# Designing a nanobody against an NTR domain-containing protein from Dreissena polymorpha

Target, the NTR domain-containing protein: MNIANVLLALSAGFFWYGEACRCGIVEERDRYCRAEWAMIGNVVSSTVVGNERIYTVIVRLSLKGNTGYAPVQVYTPTEGSVCGVTLDVNKNYLLAGSYLEKRLHLGLCSIAREMTRKEVYIYSPPYC

Starting nanobody: EVQLVESGGGLVQPGGSLRLSCAASGRPVSDLFPGWFRQAPGQEREFVALIFVVQGYIDYSDSAKGRFTISRDNAKNTVYLQMNSLKPEDTGVYFCAARDPDGRESPYWGQGTQVTVSS

A model of the two together, with the target as the first chain:
Amino acid sequence: MNIANVLLALSAGFFWYGEACRCGIVEERDRYCRAEWAMIGNVVSSTVVGNERIYTVIVRLSLKGNTGYAPVQVYTPTEGSVCGVTLDVNKNYLLAGSYLEKRLHLGLCSIAREMTRKEVYIYSPPYC
Amino acid sequence: EVQLVESGGGLVQPGGSLRLSCAASGRPVSDLFPGWFRQAPGQEREFVALIFVVQGYIDYSDSAKGRFTISRDNAKNTVYLQMNSLKPEDTGVYFCAARDPDGRESPYWGQGTQVTVSS
């Protein structure tokens, strides 16, 4: 009695921990439509403060929300935290995320996809 | 609403120059993000040059950099592409484009003007 029940419980617990940063929303359109803000931006620098990585982003195109066109700061947990997003400096990205404490935040189910210069110009966001 | 009409294409010898014009109507070009694209037969339309964001950020494809110059004349509501040192591989249909700063709108496209570089 209950080695099988113990193994099932351990497997379920282990499975949950192993998938903590996996977004169940697979399609980019669905992630985009869930997001509170979206932009195409060029990442010009990053810095770490505590457990947060802060990217400075030059906005190429504001897609969703009122991000404006002045440079913005985009926040994500550091690599040592669960579900952070890593971006390369001097690259263009489609970025879409949520607000956390009035900040632009990238985390679970965010979009962070590198874009070519052609894509930056011709991209059309999906309808939601 | 916005209409873009290209002109200035034609036949030119290698090493020659052409200036393409794109007359805009419906909205001031100063309120838009203009660009130039080109398409050779059987190929996808490719980026050539664009003016992006409020501060006039200008970007060129690797093949255009150093040879082509995008500019605009707001008084004439016109965008230009000055093409110097032309090569046979620059042959194609050149399209003017303009993008609304509201990124939800699709780009506006002109009908294109043919550029042929051959001896």

The site on the target combined a helix (R117, K118, V120, Y121, I122), the loop after it (Y123 to P125), a strand (V59 to L63) and nearby Y69 and N92. The starting nanobody met it with framework residues and all three binding loops, CDR1 to CDR3. Residues are numbered sequentially along each chain, not by an antibody scheme. All structures and binding outcomes here were computed, and none was measured. Each variant was made from, and compared with, the best design so far.

Variant 1. The replacement R99→N changed a CDR3 arginine that packed against target L61 and Y121 and hydrogen-bonded to the backbone of Y121 and Y123. The result was a large predicted loss, and the starting design was kept. The variant could not be placed reliably on the target. Asparagine can form hydrogen bonds, but was probably too short to reach the same backbone atoms.

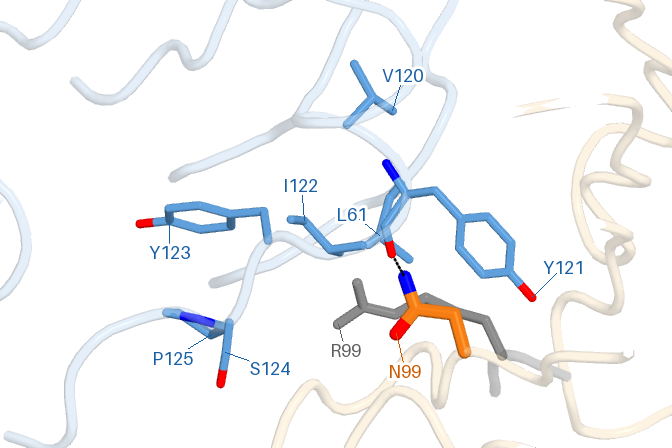
R99→N near target L61, Y121 and Y123, with the old side chain in gray, the new one in orange and target residues in blue. Throughout, dashed lines are the polar contacts of just the one model drawn; the description keeps to bonds found in a majority of the models.

Variant 2. F33→N in CDR1 came with Q55→T in CDR2 and S106→G in CDR3. F33 had packed against target L61 and Y69, with a backbone hydrogen bond to Y121. Q55 had no steady contact, and S106 hydrogen-bonded to target S124. Predicted affinity was higher, and all three were carried forward. N33 kept the backbone bond, while G106 only grazed S124. T55 now lay against target Y69 and binder F52 against target L61, though a few contacts elsewhere disappeared. CDR2 may have taken over the surface that F33 vacated, but no single replacement could be credited.

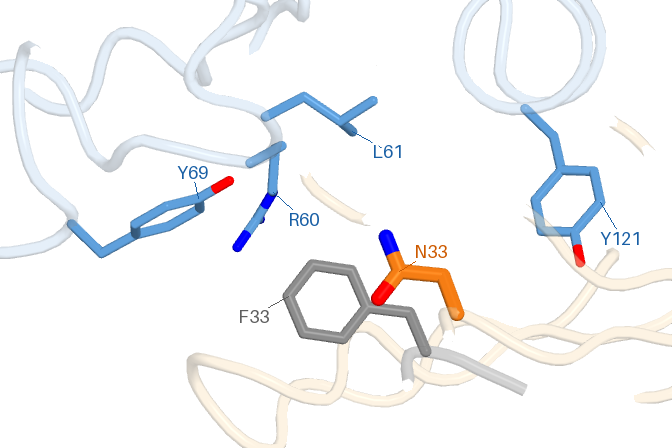
F33→N beside target R60, L61, Y69 and Y121.

Variant 3. P101→N replaced a CDR3 proline whose backbone hydrogen-bonded to target Y69. This brought a predicted gain and became the best design so far. N101 itself only brushed the target, but its neighbors engaged: R99 regained packing on target L61, G103 bonded to target S124, and R104 to the backbone of target P125. Proline restricts the backbone, so removing it probably let the loop settle differently.

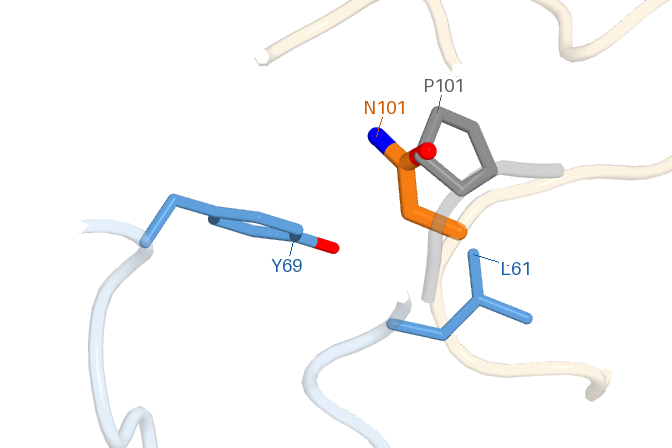
P101→N with target L61 and Y69.

Variant 4. V53→P, G56→S and I58→T altered three CDR2 residues that had no steady contact with the target. The variant was expected to be a stronger binder, and the set was kept. The new residues made no steady contacts either. However, T55 added packing on target V59 and a hydrogen bond to the backbone of target R60, and F52 reached target Y121, while R99 let go of target L61. Proline and serine allow fewer conformations than the residues they replaced, so the set may have held CDR2 in a more suitable shape.

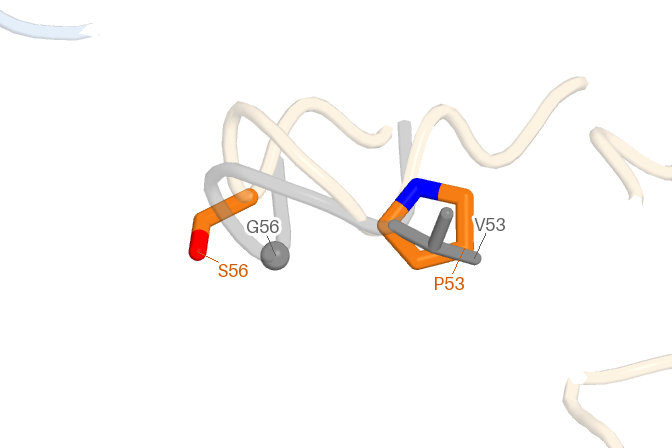
V53→P and G56→S, with no target residue close enough to be drawn.

Variant 5. P34→M in CDR1, T55→Q in CDR2 and D100→N in CDR3 were tried together. P34 grazed target Y121, and D100 had no steady contact. T55 rested against target V59, R60 and Y69 and bonded to the R60 backbone. Predicted affinity fell sharply, and the replacements were dropped. No dependable binding arrangement emerged. Reversing T55 may have cost its contacts, but the starting design had accommodated glutamine there, so the other two changes were also suspects.

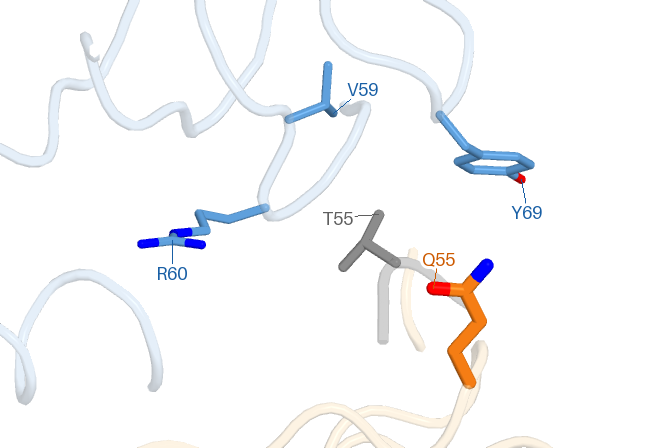
T55→Q, overlaid on the earlier design's pose, near target V59, R60 and Y69.

Variant 6. N33→I and R104→V put branched hydrophobic residues into CDR1 and CDR3. N33 had a backbone hydrogen bond to target Y121, while R104 bonded to the backbone of target P125 and P126 and packed against P125 and Y127. A much weaker binder was predicted, so neither was kept. Its position on the target was uncertain. Both new side chains branch close to the backbone and might have strained their loops, but their effects could not be separated.

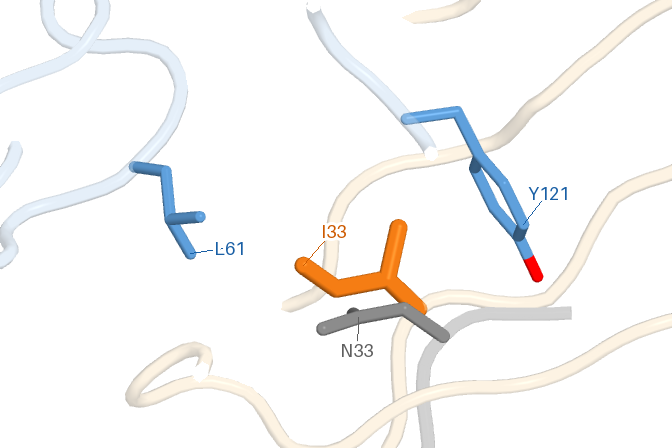
N33→I next to target L61 and Y121.

Variant 7. G35→R, T55→V and R99→G touched all three loops. The backbone of G35 bonded to target Y121, T55 held the target strand and Y69, and R99 packed against target Y121 and bonded to the backbone there and at Y123. The predicted loss was large, and the variant was set aside. It gave no trustworthy complex. Losing R99 could have been enough, given variant 1. Arginine may also have crowded position 35, and valine lacks threonine's hydroxyl.

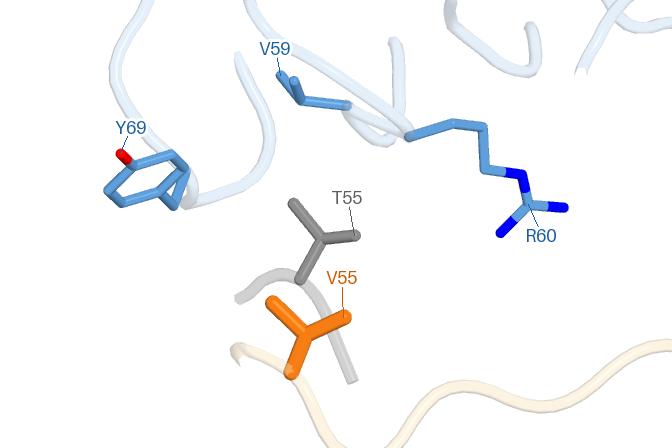
T55→V, superimposed on the earlier design's pose, with target V59, R60 and Y69.

Variant 8. T55→Y and D102→Y introduced two aromatic rings. T55 sat against target V59, R60 and Y69, whereas D102 in CDR3 only skimmed target S62, L63 and P125. Predicted affinity was far lower, and both were discarded. The modelling settled on no convincing placement. Tyrosine may have been too bulky for the space threonine occupied, although the change at 102 could equally have contributed.

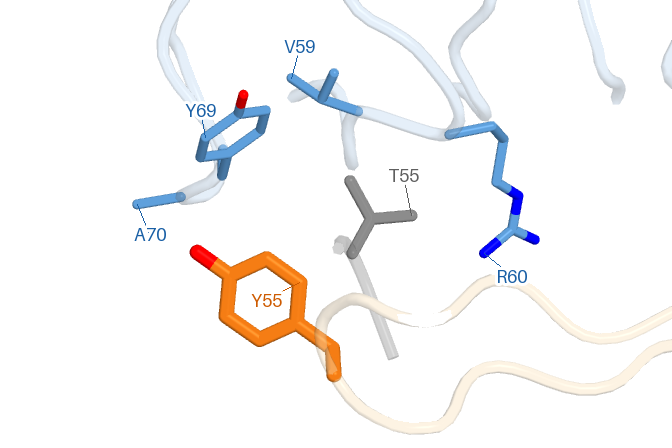
Target V59, R60, Y69 and A70 around T55→Y, laid onto the earlier design's pose.

Variant 9. Y57→E and D59→T changed two CDR2 residues: Y57 packed against target R60, and D59 formed a salt bridge with target R117. The pair produced a large predicted loss and was not retained. The nanobody shifted, with E57 bonding to target S45 and T56, and T59 resting on target P71. Binder N33 and G35 lost their bonds to target Y121, and binder F37 left target I122. Removing contacts with both arginines probably loosened the original orientation, and the new contacts did not appear to compensate.

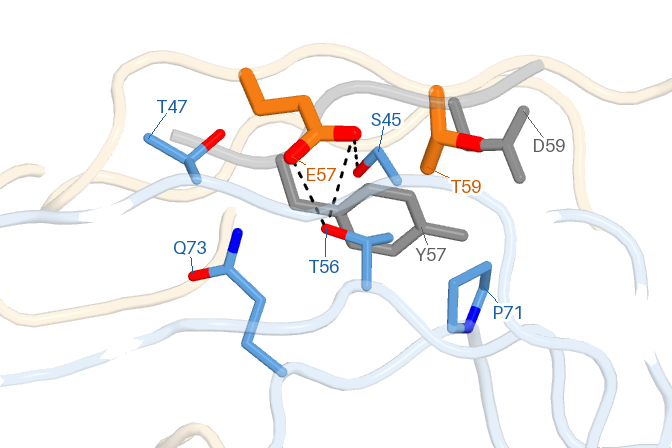
Y57→E and D59→T near target S45, T56 and P71, with the old binder laid onto the new pose.

Variant 10. T55→L and D59→W made CDR2 more hydrophobic, replacing the threonine bonded to the target R60 backbone and the aspartate paired with target R117. This was expected to be a far weaker binder, and the best design so far stood. No reliable pose was found. Leucine has no side-chain hydrogen-bonding group and tryptophan no negative charge, so either lost interaction, or the added bulk, might have been responsible.

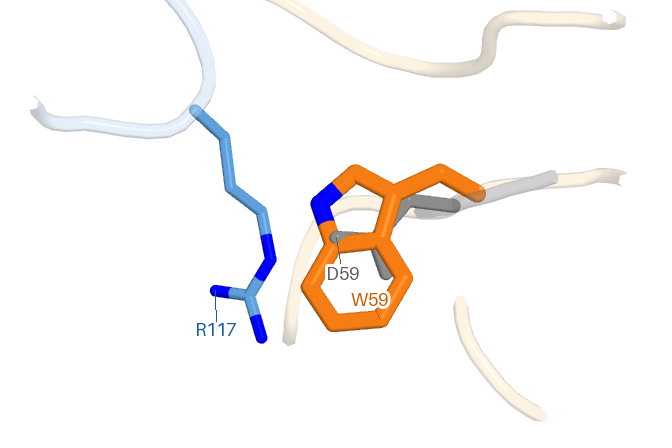
D59→W, overlaid on the earlier design's pose, beside target R117.

Variant 11. P34→I was combined with F52→Y. P34 lightly touched target Y121, while F52 in CDR2 nestled among target R60, L61, V120 and Y121. Predicted affinity dropped steeply, and neither replacement was adopted. How the variant would sit on the target remained unresolved. Tyrosine's hydroxyl may have been costly to bury in this largely nonpolar patch, or losing the proline may have reshaped CDR1.

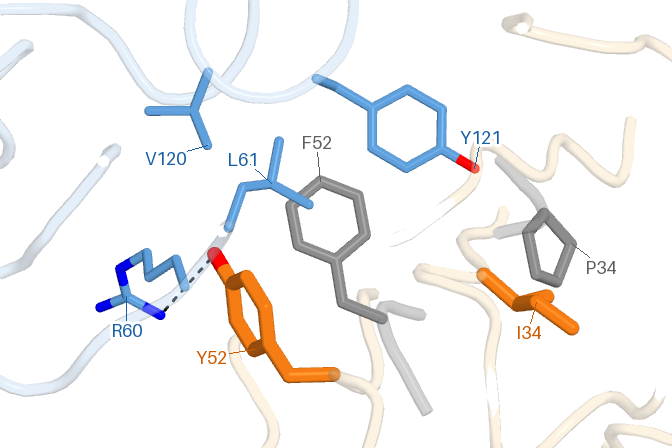
F52→Y and P34→I with target R60, L61, V120 and Y121.

Variant 12. R99→G, this time alone, removed the side chain that lay against target Y121 and bonded to the backbone of Y121 and Y123. A large predicted loss followed, and the arginine stayed. Again there was no credible complex. Together with variant 1, this suggested that the position needed a long hydrogen-bond donor, able to reach the backbone carbonyls where the target helix ends.

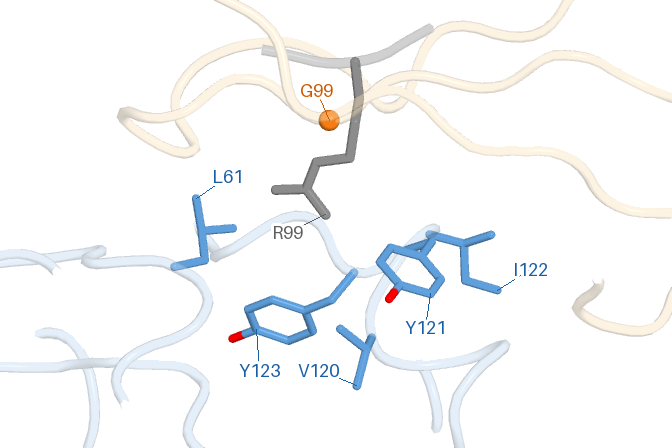
R99→G near target L61 and V120 to Y123.

Variant 13. Y57→L exchanged the CDR2 ring lying against target R60 for an aliphatic side chain. The variant was expected to bind much more weakly and was dropped. L57 only grazed target I58. In addition, binder F52 lost its packing on target L61 and Y121, and binder F37 on target I122. A flat ring can stack against arginine as neither leucine nor the glutamate of variant 9 can, and this probably steadied the wider interface.

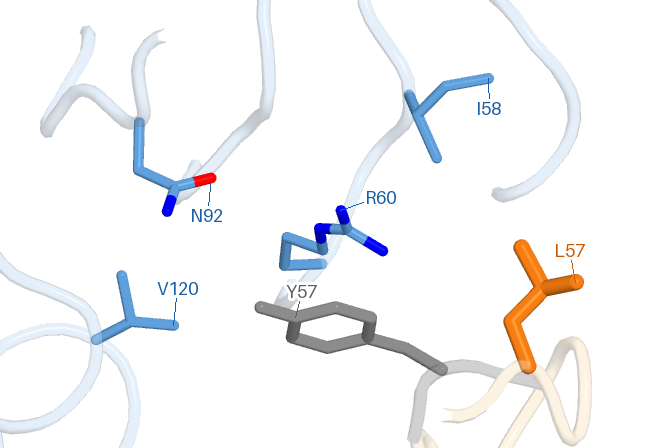
Y57→L among target I58, R60, N92 and V120.

Variant 14. R104→S and P107→V both lay in CDR3. R104 contacted target P125 to Y127, and P107 packed against target Y121 and I122. Predicted affinity rose, making this the best design so far. V107 kept the same hydrophobic partners, S104 barely reached target P125, and binder D102 gained packing on target L63. The arginine's contacts were therefore dispensable in this setting. Valine may have fitted the helix better, or the loop may have relaxed, but the contacts did not clearly explain the gain.

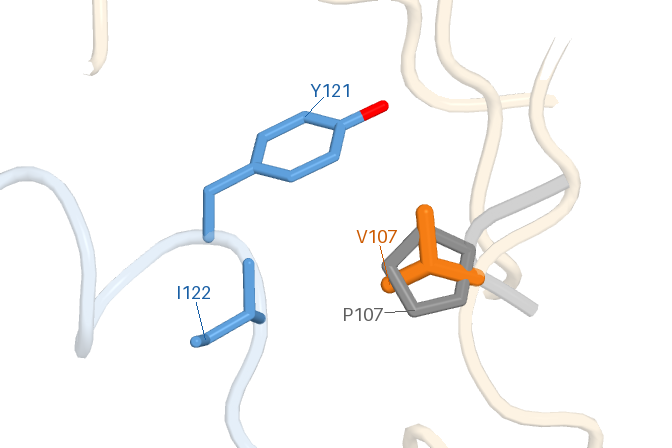
P107→V against target Y121 and I122.

Variant 15. N101→F enlarged a CDR3 residue that only brushed target L61, S62 and L63. Predicted affinity was essentially unchanged, and asparagine was retained. The ring likewise made only glancing contact. R99 gained a bond to the backbone of target I122, while D102 and G103 lost their contacts with target L63 and S124. That such different side chains fared alike suggested that variant 3 had benefited mainly from removing proline.

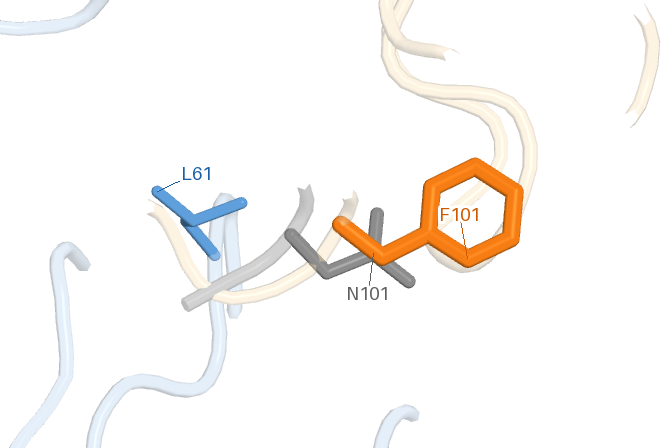
N101→F beside target L61.

Variant 16. P53→V and N101→P restored two starting residues. P53 had no steady target contact, and N101 only light ones with target L61 to L63. The outcome was a predicted loss, so the reversals were not kept. V53 made no steady contact, and P101 grazed target L61 and Y69. Although R99 gained a bond to target I122, T55 lost its hold on target V59 and R60. That hold had appeared alongside P53, hinting that this proline positioned CDR2, though variant 3 suggested that P101 also carried a cost.

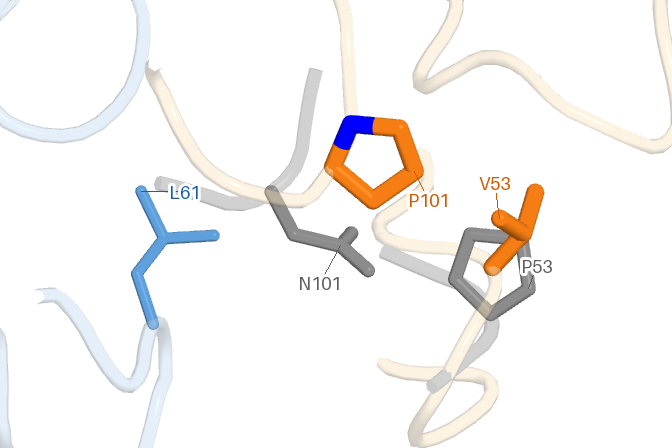
N101→P and P53→V, with target L61.

Variant 17. P34→Y and L50→F added bulk, while T55→A removed some. P34 skimmed target Y121, L50 in CDR2 packed against it, and T55 contacted target V59, R60 and Y69. Predicted affinity was much lower, and all three were discarded. The variant could not be docked with confidence. Two added rings may have crowded Y121, and alanine would offer the target strand little, but the cause was not isolated.

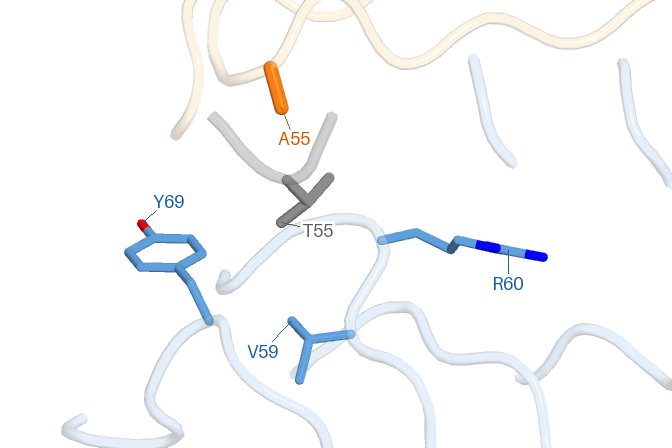
T55→A, superimposed on the earlier design's pose, near target V59, R60 and Y69.

The best design overall was variant 14, carrying F33→N, V53→P, Q55→T, G56→S, I58→T, P101→N, R104→S, S106→G and P107→V. Its interface was modelled with confidence, and its predicted affinity was far higher than that of the starting nanobody.

Final nanobody: EVQLVESGGGLVQPGGSLRLSCAASGRPVSDLNPGWFRQAPGQEREFVALIFPVTSYTDYSDSAKGRFTISRDNAKNTVYLQMNSLKPEDTGVYFCAARDNDGSEGVYWGQGTQVTVSS

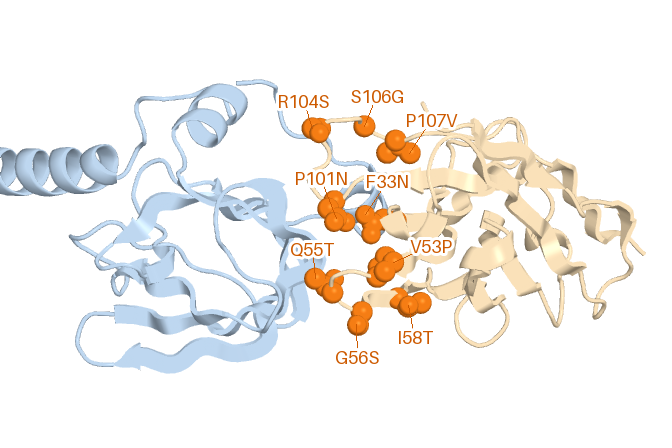
The final complex, with the target in pale blue, the binder in pale orange and side chains that differ from the start as orange spheres.

The predictions favored a binder that surrounded target Y121. Binder F37, L50, F52, A97 and V107 supplied nonpolar packing, with F37 and V107 also covering target I122, and the backbones of N33, G35, A97 and A98 supplied hydrogen bonds. The clearest side-chain preferences, each supported by single replacements, were a long arginine at binder position 99 for the target backbone at Y121 and Y123, and an aromatic ring at 57 against target R60.

The favored design also had a small polar threonine at 55 against the target strand, phenylalanine at 52 in the nonpolar patch, and acidic D59 and D62 facing target R117. Support for these was weaker, since 52, 55 and 59 changed only in combinations and 62 never changed. Loop shape appeared to matter too, with proline favored at 53, within a set of replacements, and disfavored at 101.

The predictions argued against shortening R99 or removing the ring of Y57 and, more tentatively, against losing the negative charge at 59, replacing T55 or putting larger residues at binder positions 34, 35 and 50 beside target Y121.